Student: The target is a thioredoxin family protein from Bdellovibrionales. Its sequence is: MALHPIFQDFPMPQLRPQNFDEFTQTDDGKIVAVFFWGHNCPNCDVAKRMIHQEMESYRAFGFQWYHVNTYEDADLGTRFGLHGIPTFLFFKNRRLLGRATSFPGHDEFLGVLETLRKKHA

The starting design, a minibinder, is: DLEARLRRALDQLVDALRNLTEDNLHRLYRYESRFVQALNDYGRSQGYSSPLDEAGKEIYKALVFDPDDEDDIAALVEVLTSDEVQRALFGQ

Predicted complex (target, then binder):
């Protein structure tokens, strides 16, 4: 199955168990956002489509984005105790800032990102 | 009953936040997931009308919290138990 074009277009590189810490535990002052998704997940598909349609609004926050395919890398989902997908984890300076469980919709998710930017950027 | 399910999930989440320890953080995330699912199911049944849409936005912003930050925990509990959110979700 081909990956959704959002991952190349945004871009959002894939993280694997072997490189997850390298890319999420940085000290460069950027907020890192990790999009956990999987197959047969309608709300993941909504998230992909909506973020792709409104890509410049999401890119404008200046976060570094990655994705994890939880069907390929179930260990990462288990590591963070995910109870559903999509889930977004946010990191800065080696610290988990929070998580967004589910994709709540465009306006709601922009509000989440704005809150993170105001508090931690 | 979707409303009753949402009420129970909300109460469980608030209780978990107020009693949060290092040993029970995984349970907190499980209750959060149940609450979000109940909120989404109830919101869909209501057509996501104006007061519910605004309460949902405030809830989702507060749900992005740092479990090690006592101010984040307190802010989330305050949002979830506020009269505004209670009226928007449960009508009164």
């Amino acid at each position: 199955m081909a990956l959704h074009p959002i991952f190349q277009d945004f871009p959002m590189p894939q993280l694997r168990p072997q490189n997850f810490d390298e890319f999420t535990q940085t000290d460069d002052g950027k907020i890192v956002a990790v999009f956990f998704w999987g197959h047969n997940c309608p709300n993941c598909d909504v998230a992909k489509r909506m973020i792709h349609q409104e890509m410049e609004s999401y890119r404008a926050f200046g976060f570094q984005w990655y994705h994890v395919n939880t069907y390929e890398d179930a260990d990462l989902g288990t590591r963070f105790g995910l109870h559903g997908i999509p889930t977004f984890l946010f990191f800065k300076n080696r610290r988990l800032l929070g998580r967004a469980t589910s994709f709540p919709g465009h306006d709601e998710f922009l509000g989440v990102l704005e809150t993170l930017r105001k508090k931690h950027a | 009953d979707l409303e009753a399910r949402l009420r129970r999930a909300l109460d469980q989440l608030v209780d978990a936040l107020r009693n949060l320890t290092e040993d029970n953080l995984h349970r907190l995330y499980r209750y959060e997931s149940r609450f979000v699912q109940a909120l989404n199911d109830y919101g869909r049944s209501q057509g996501y009308s104006s007061p519910l849409d605004e309460a949902g936005k405030e809830i989702y912003k507060a749900l992005v919290f740092d479990p090690d930050d006592e101010d984040d925990i307190a802010a989330l509990v305050e949002v979830l138990t506020s009269d505004e959110v209670q009226r928007a979700l449960f009508g009164q």

Where does it sit?

Tutor: Across a strand, a helix and nearby loops toward the target's C-terminal end. The binder's second helix meets target H83, R99, T101 and S102, while its third helix and the following loop cover target P104, E108, V112 and L116. Its acidic residues pair with target R95 and K119. All structures and binding effects here come from computation, not measurement.

Student: Call the best design so far the template. Where does N40R+K61A stand against it?

Tutor: Ahead in predicted binding, so it becomes the template. Position 40, in the second helix, gives up a hydrogen bond to target S102, while the shortened 61, in the third, moves its contact from target G111 to T115. Binder V64 gains contacts with target F90 and R99. Neither substitution can be credited alone.

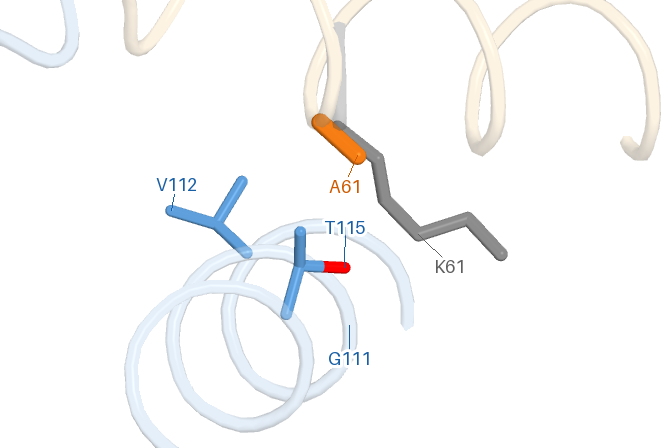
K61A beside target G111, V112 and T115, with the old side chain gray, the new one orange and target residues blue. Here and below, any dashes link polar atoms that lie close in one sampled model; some don't hold up in repeat predictions, and the text doesn't count them.

Student: Does P51G+D72E retain, exceed or fall short of the template's binding?

Tutor: It is predicted to exceed it, and both substitutions carry forward. Loop position 51 has no steady contact either way, and 72, in the fourth helix, keeps its salt bridge to target K119. Binder R40 now hydrogen-bonds to target S102 and joins L52 against target P104, perhaps because glycine lets the loop settle.

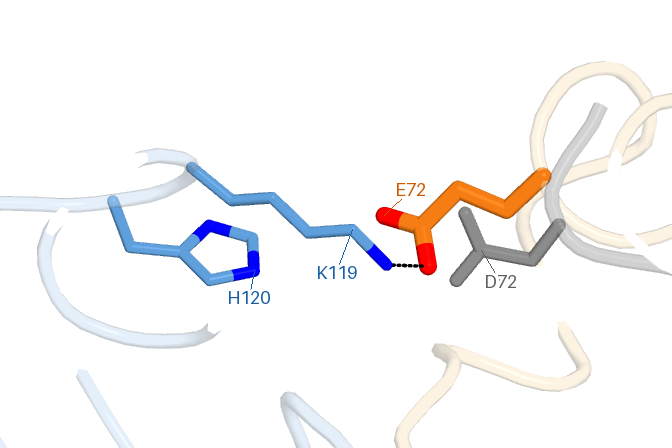
D72E with target K119 and H120.

Student: What does R30P+F65Y do?

Tutor: It reduces predicted binding. Position 30 still touches target H83, and loop position 65 remains peripheral, but binder H26 and R40 lose hydrogen bonds. Proline may disturb the second helix, though this trial cannot separate the two substitutions.

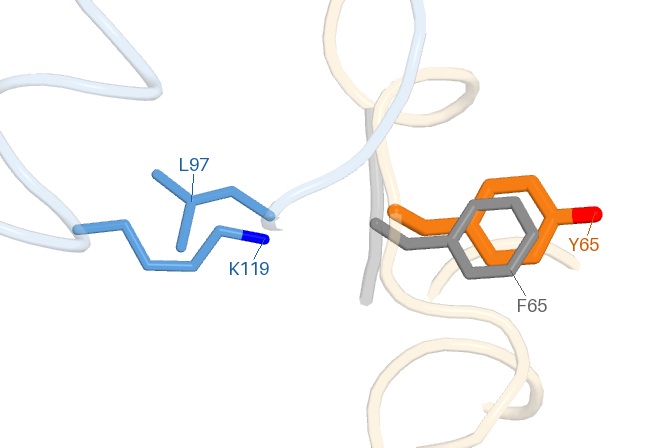
F65Y with target L97 and K119.

Student: Where does R30Y stand?

Tutor: About level in the prediction, so the template stays. Tyrosine lies against target H83 as arginine does, suggesting that this contact needs no positive charge.

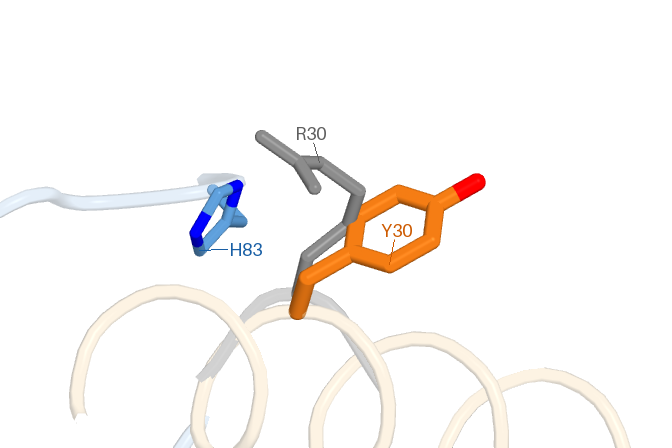
R30Y with target H83.

Student: How does E32Q compare?

Tutor: It exceeds the template's predicted binding and replaces it. In the second helix, glutamate only grazes target R99, whereas glutamine hydrogen-bonds to its backbone. The amide can donate a hydrogen bond, which the carboxylate cannot, and that plausibly explains the gain. Binder S33 also bonds to the backbone of target H83.

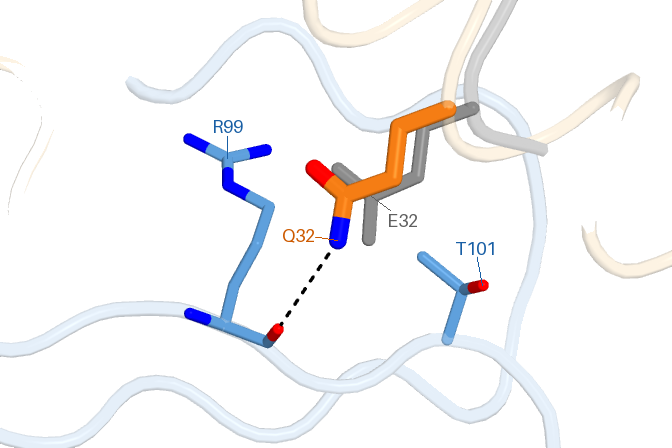
E32Q with target R99 and T101.

Student: What is the consequence of L52E+Y60N?

Tutor: Greatly reduced predicted binding, with no reliable placement of the binder. In the template, loop residue L52 rests against target P104 and E108. Y60, in the third helix, covers target P104 and V112 and hydrogen-bonds to the backbone of T101 and S102. Losing both nonpolar surfaces, and adding an acid near target E108, probably undermines this patch.

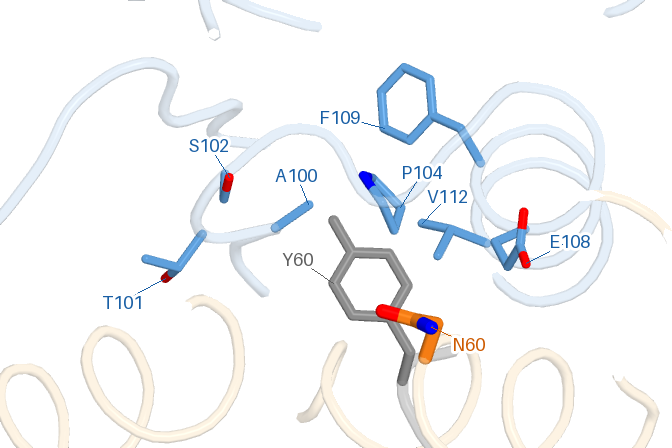
Y60N with target T101, S102, P104 and V112.

Student: Where does L63M+D69S land?

Tutor: Behind the template, as modelled. Position 63, in the third helix, only brushes target R99 either way, and loop position 69 loses a faint contact with target R95. Binder S50 loses some contact with target E108, but these small changes offer no clear explanation.

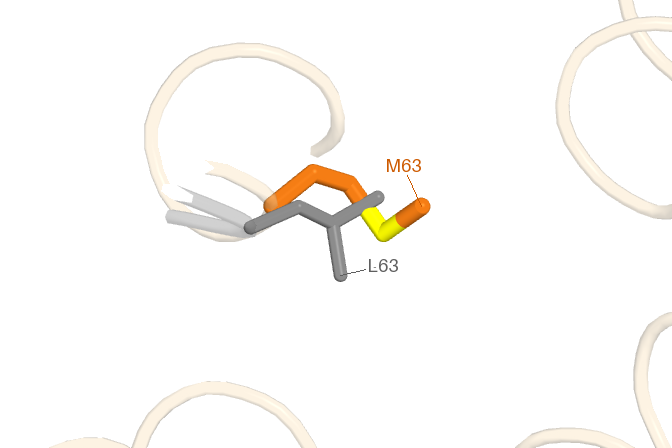
L63M, with no target residue close enough to be drawn.

Student: And L63M+F65A?

Tutor: It falls far short in predicted binding. Both positions only skim the target, yet binder S50 loses its hydrogen bond to target E108, and R40 leaves target P104. The phenylalanine may support the binder's own structure, though its effect is not isolated.

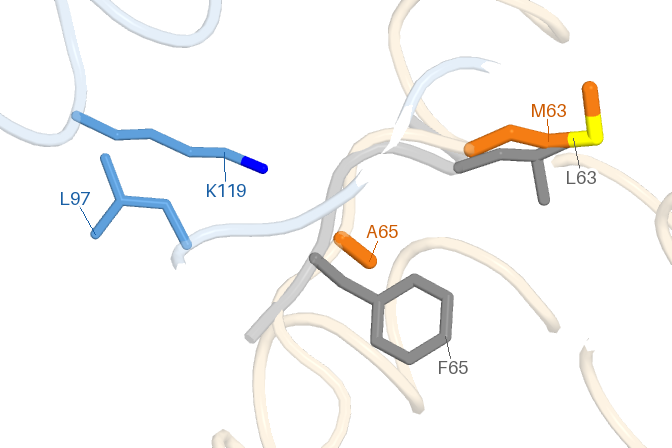
F65A and L63M with target L97 and K119.

Student: What does R40Y do?

Tutor: It sharply reduces predicted binding. Tyrosine keeps the contact with target P104 but loses the hydrogen bond to S102, and binder L52 also leaves that proline. A rigid ring seems a poor replacement for a flexible chain with a polar tip.

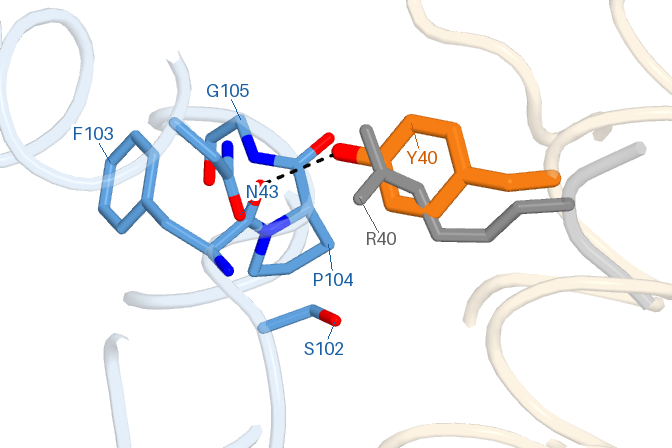
R40Y with target N43, S102, F103 and P104.

Student: Where does R30Y+V79L stand?

Tutor: Roughly level in predicted binding, and it is not kept. Tyrosine again preserves the contact with target H83, while position 79, in the fourth helix, makes no lasting contact as either residue.

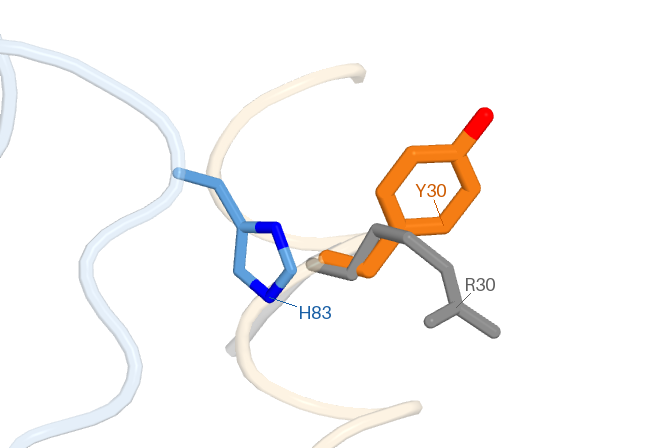
R30Y with target H83.

Student: How does K57E compare?

Tutor: It falls short of the template's predicted binding. This third-helix position lies against target E108, so the substitution replaces an opposite charge with a like one. Repulsion is the likely cause, and binder S50 also loses some contact with that glutamate.

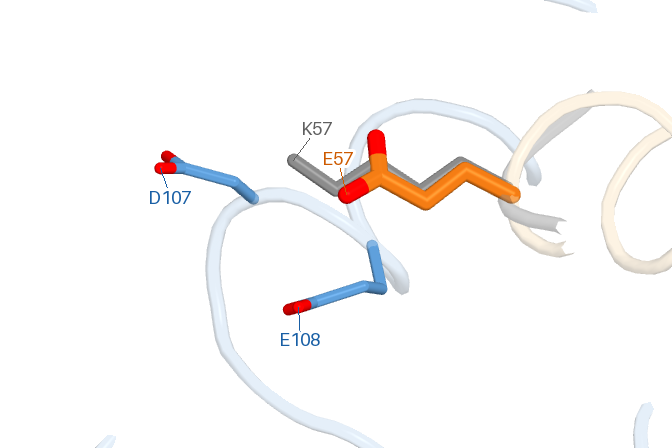
K57E with target D107 and E108.

Student: What follows from Y60L+P67Y?

Tutor: Reduced predicted binding and a shifted pose. Leucine still touches target P104 but has no hydroxyl for the backbone bonds to T101 and S102. Loop position 67 goes from grazing target L96 to lying against R99 and T101, while binder Y29, R30 and S33 lose contacts. Either substitution could drive the shift.

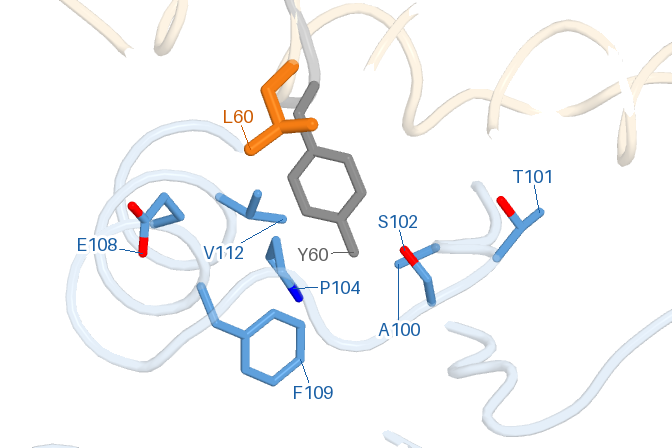
Y60L with target T101, S102, P104, E108 and V112.

Student: Where does S50A+F65M stand?

Tutor: Far behind, by prediction. Alanine removes the loop hydroxyl that bonds to target E108, binder L52 loses its contacts, and binder D53 ends up near that same target acid. Methionine at 65 stays as peripheral as phenylalanine. A lost loop anchor is plausible, but position 65 may contribute.

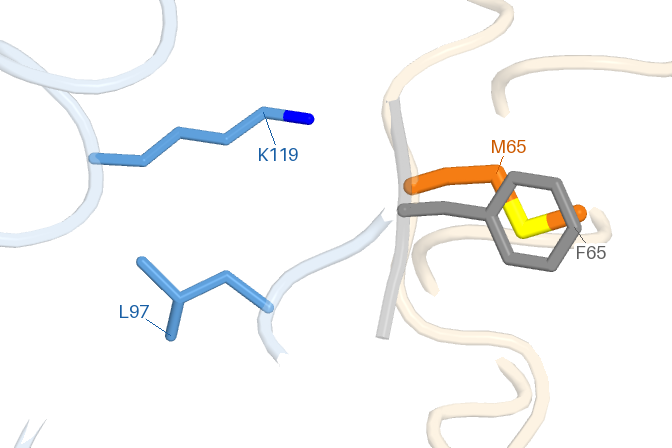
F65M with target L97 and K119.

Student: How does D68N fare?

Tutor: It roughly retains the predicted binding, and the template stays. This loop aspartate scarcely reaches target R95, and asparagine makes no steady contact, so the charge appears dispensable.

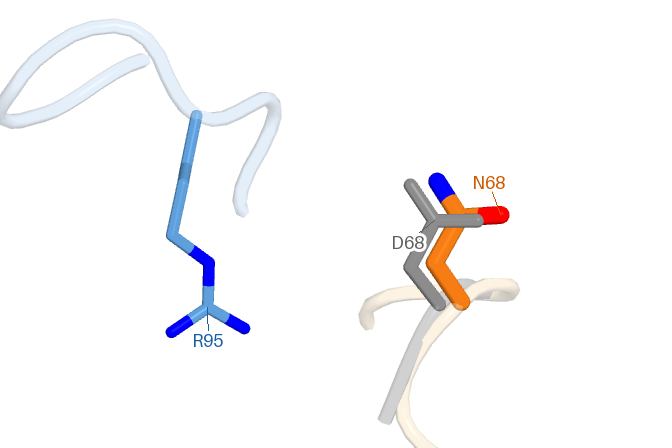
D68N with target R95.

Student: What is the effect of V36I+A61M?

Tutor: Reduced predicted binding. Position 36, in the second helix, stays in light contact with target T101 and S102. Methionine presses on target G111 and V112, which alanine only skims, while binder Y60 and V64 each lose a hydrogen bond. The added bulk may push the helices apart.

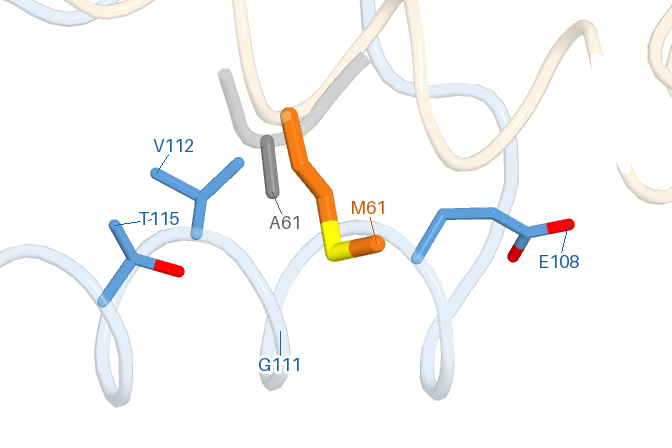
A61M with target E108, G111, V112 and T115.

Student: Where does S33L+V36Q stand?

Tutor: Far behind in the prediction. Glutamine gains hydrogen bonds to target T101, but leucine cannot keep serine's bond to the backbone of target H83. Binder R40 and S50 lose their hydrogen bonds too. Two larger side chains may crowd this face of the second helix.

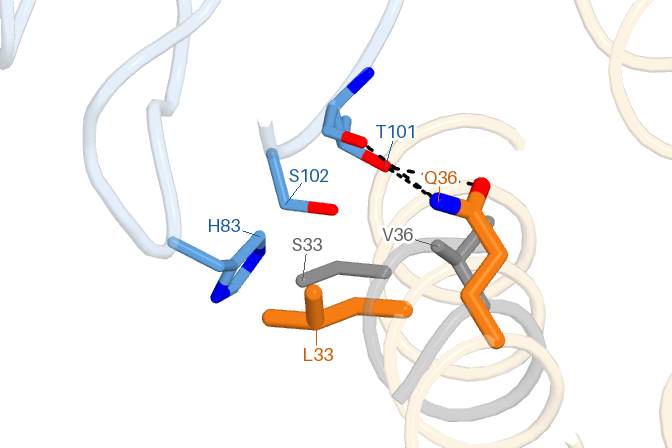
V36Q and S33L with target H83, T101 and S102.

Student: How does L52V+D69L compare?

Tutor: It falls far short of the template's predicted binding. The shorter valine no longer reaches target P104 or E108, and binder R40, S50 and Y60 lose contacts nearby. Position 69 still just brushes target R95. Lost reach at 52 seems likelier to matter, although both trials that replace D69 fare badly.

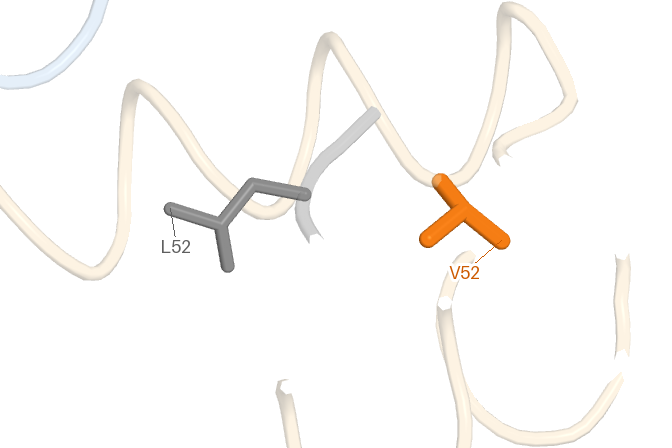
L52V, with the old binder laid onto the new pose and no target residue close enough to be drawn.

Student: What does F65Y+D66E do?

Tutor: It leaves predicted binding about unaltered, and it is not adopted. Glutamate keeps the loop's salt bridge to target R95 and backbone bond to L97, adding contact with H120. Tyrosine stays peripheral, and its apparent tolerance points toward proline as the problem in R30P+F65Y.

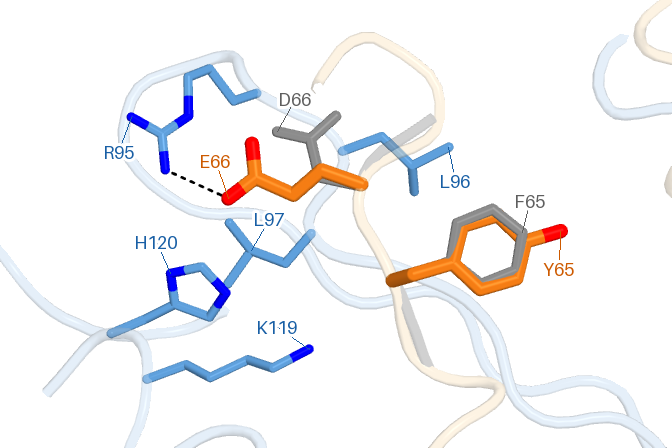
D66E and F65Y with target R95, L97, K119 and H120.

Student: Where does Q32S+A61L stand?

Tutor: Far behind, as modelled. Serine loses the bond to the backbone of target R99, presumably being too short. Leucine presses on target G111 and V112, and binder Y60 loses its bond to target T101, as with methionine at 61. Both substitutions may contribute.

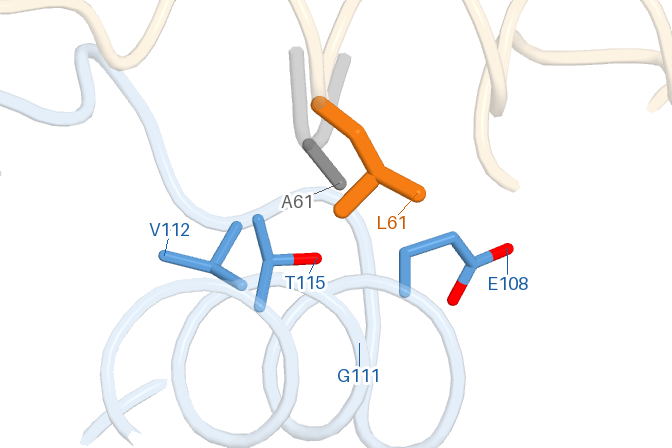
A61L with target E108, G111, V112 and T115.

Student: Which design is best overall?

Tutor: The one carrying E32Q+N40R+P51G+K61A+D72E. Its predicted binding is far better than the starting design's, and its interface is modelled with confidence. Its sequence is: DLEARLRRALDQLVDALRNLTEDNLHRLYRYQSRFVQALRDYGRSQGYSSGLDEAGKEIYAALVFDPDDEDEIAALVEVLTSDEVQRALFGQ

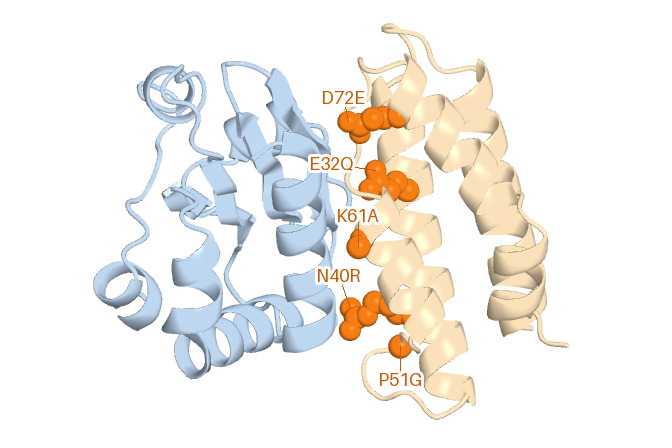
The final complex, with the target pale blue, the binder pale orange and side chains that differ from the start as orange spheres.

Student: So what does this target want from a binder?

Tutor: The predictions favor nonpolar cover ringed by hydrogen bonds. Binder L52 and Y60 cover target P104, with the tyrosine also bonding to backbone, while V64 lies against target V112 and L116. Around them, binder Q32 reaches the backbone of target R99, a small polar S33 meets that of H83, and a flexible R40 bonds to target S102.

Target E108 suits a hydroxyl at binder position 50 and a positive charge at 57. Target R95 and K119 suit acids at binder positions 66 and 72. The predictions also favor a small residue at 61 and an aromatic one at 65, though these preferences come from paired substitutions.

They argue against acids near target E108 and a ring at binder position 40 and, less certainly, against proline at 30, extra bulk at 33 or 61, and shorter side chains at 32, 52 or 60.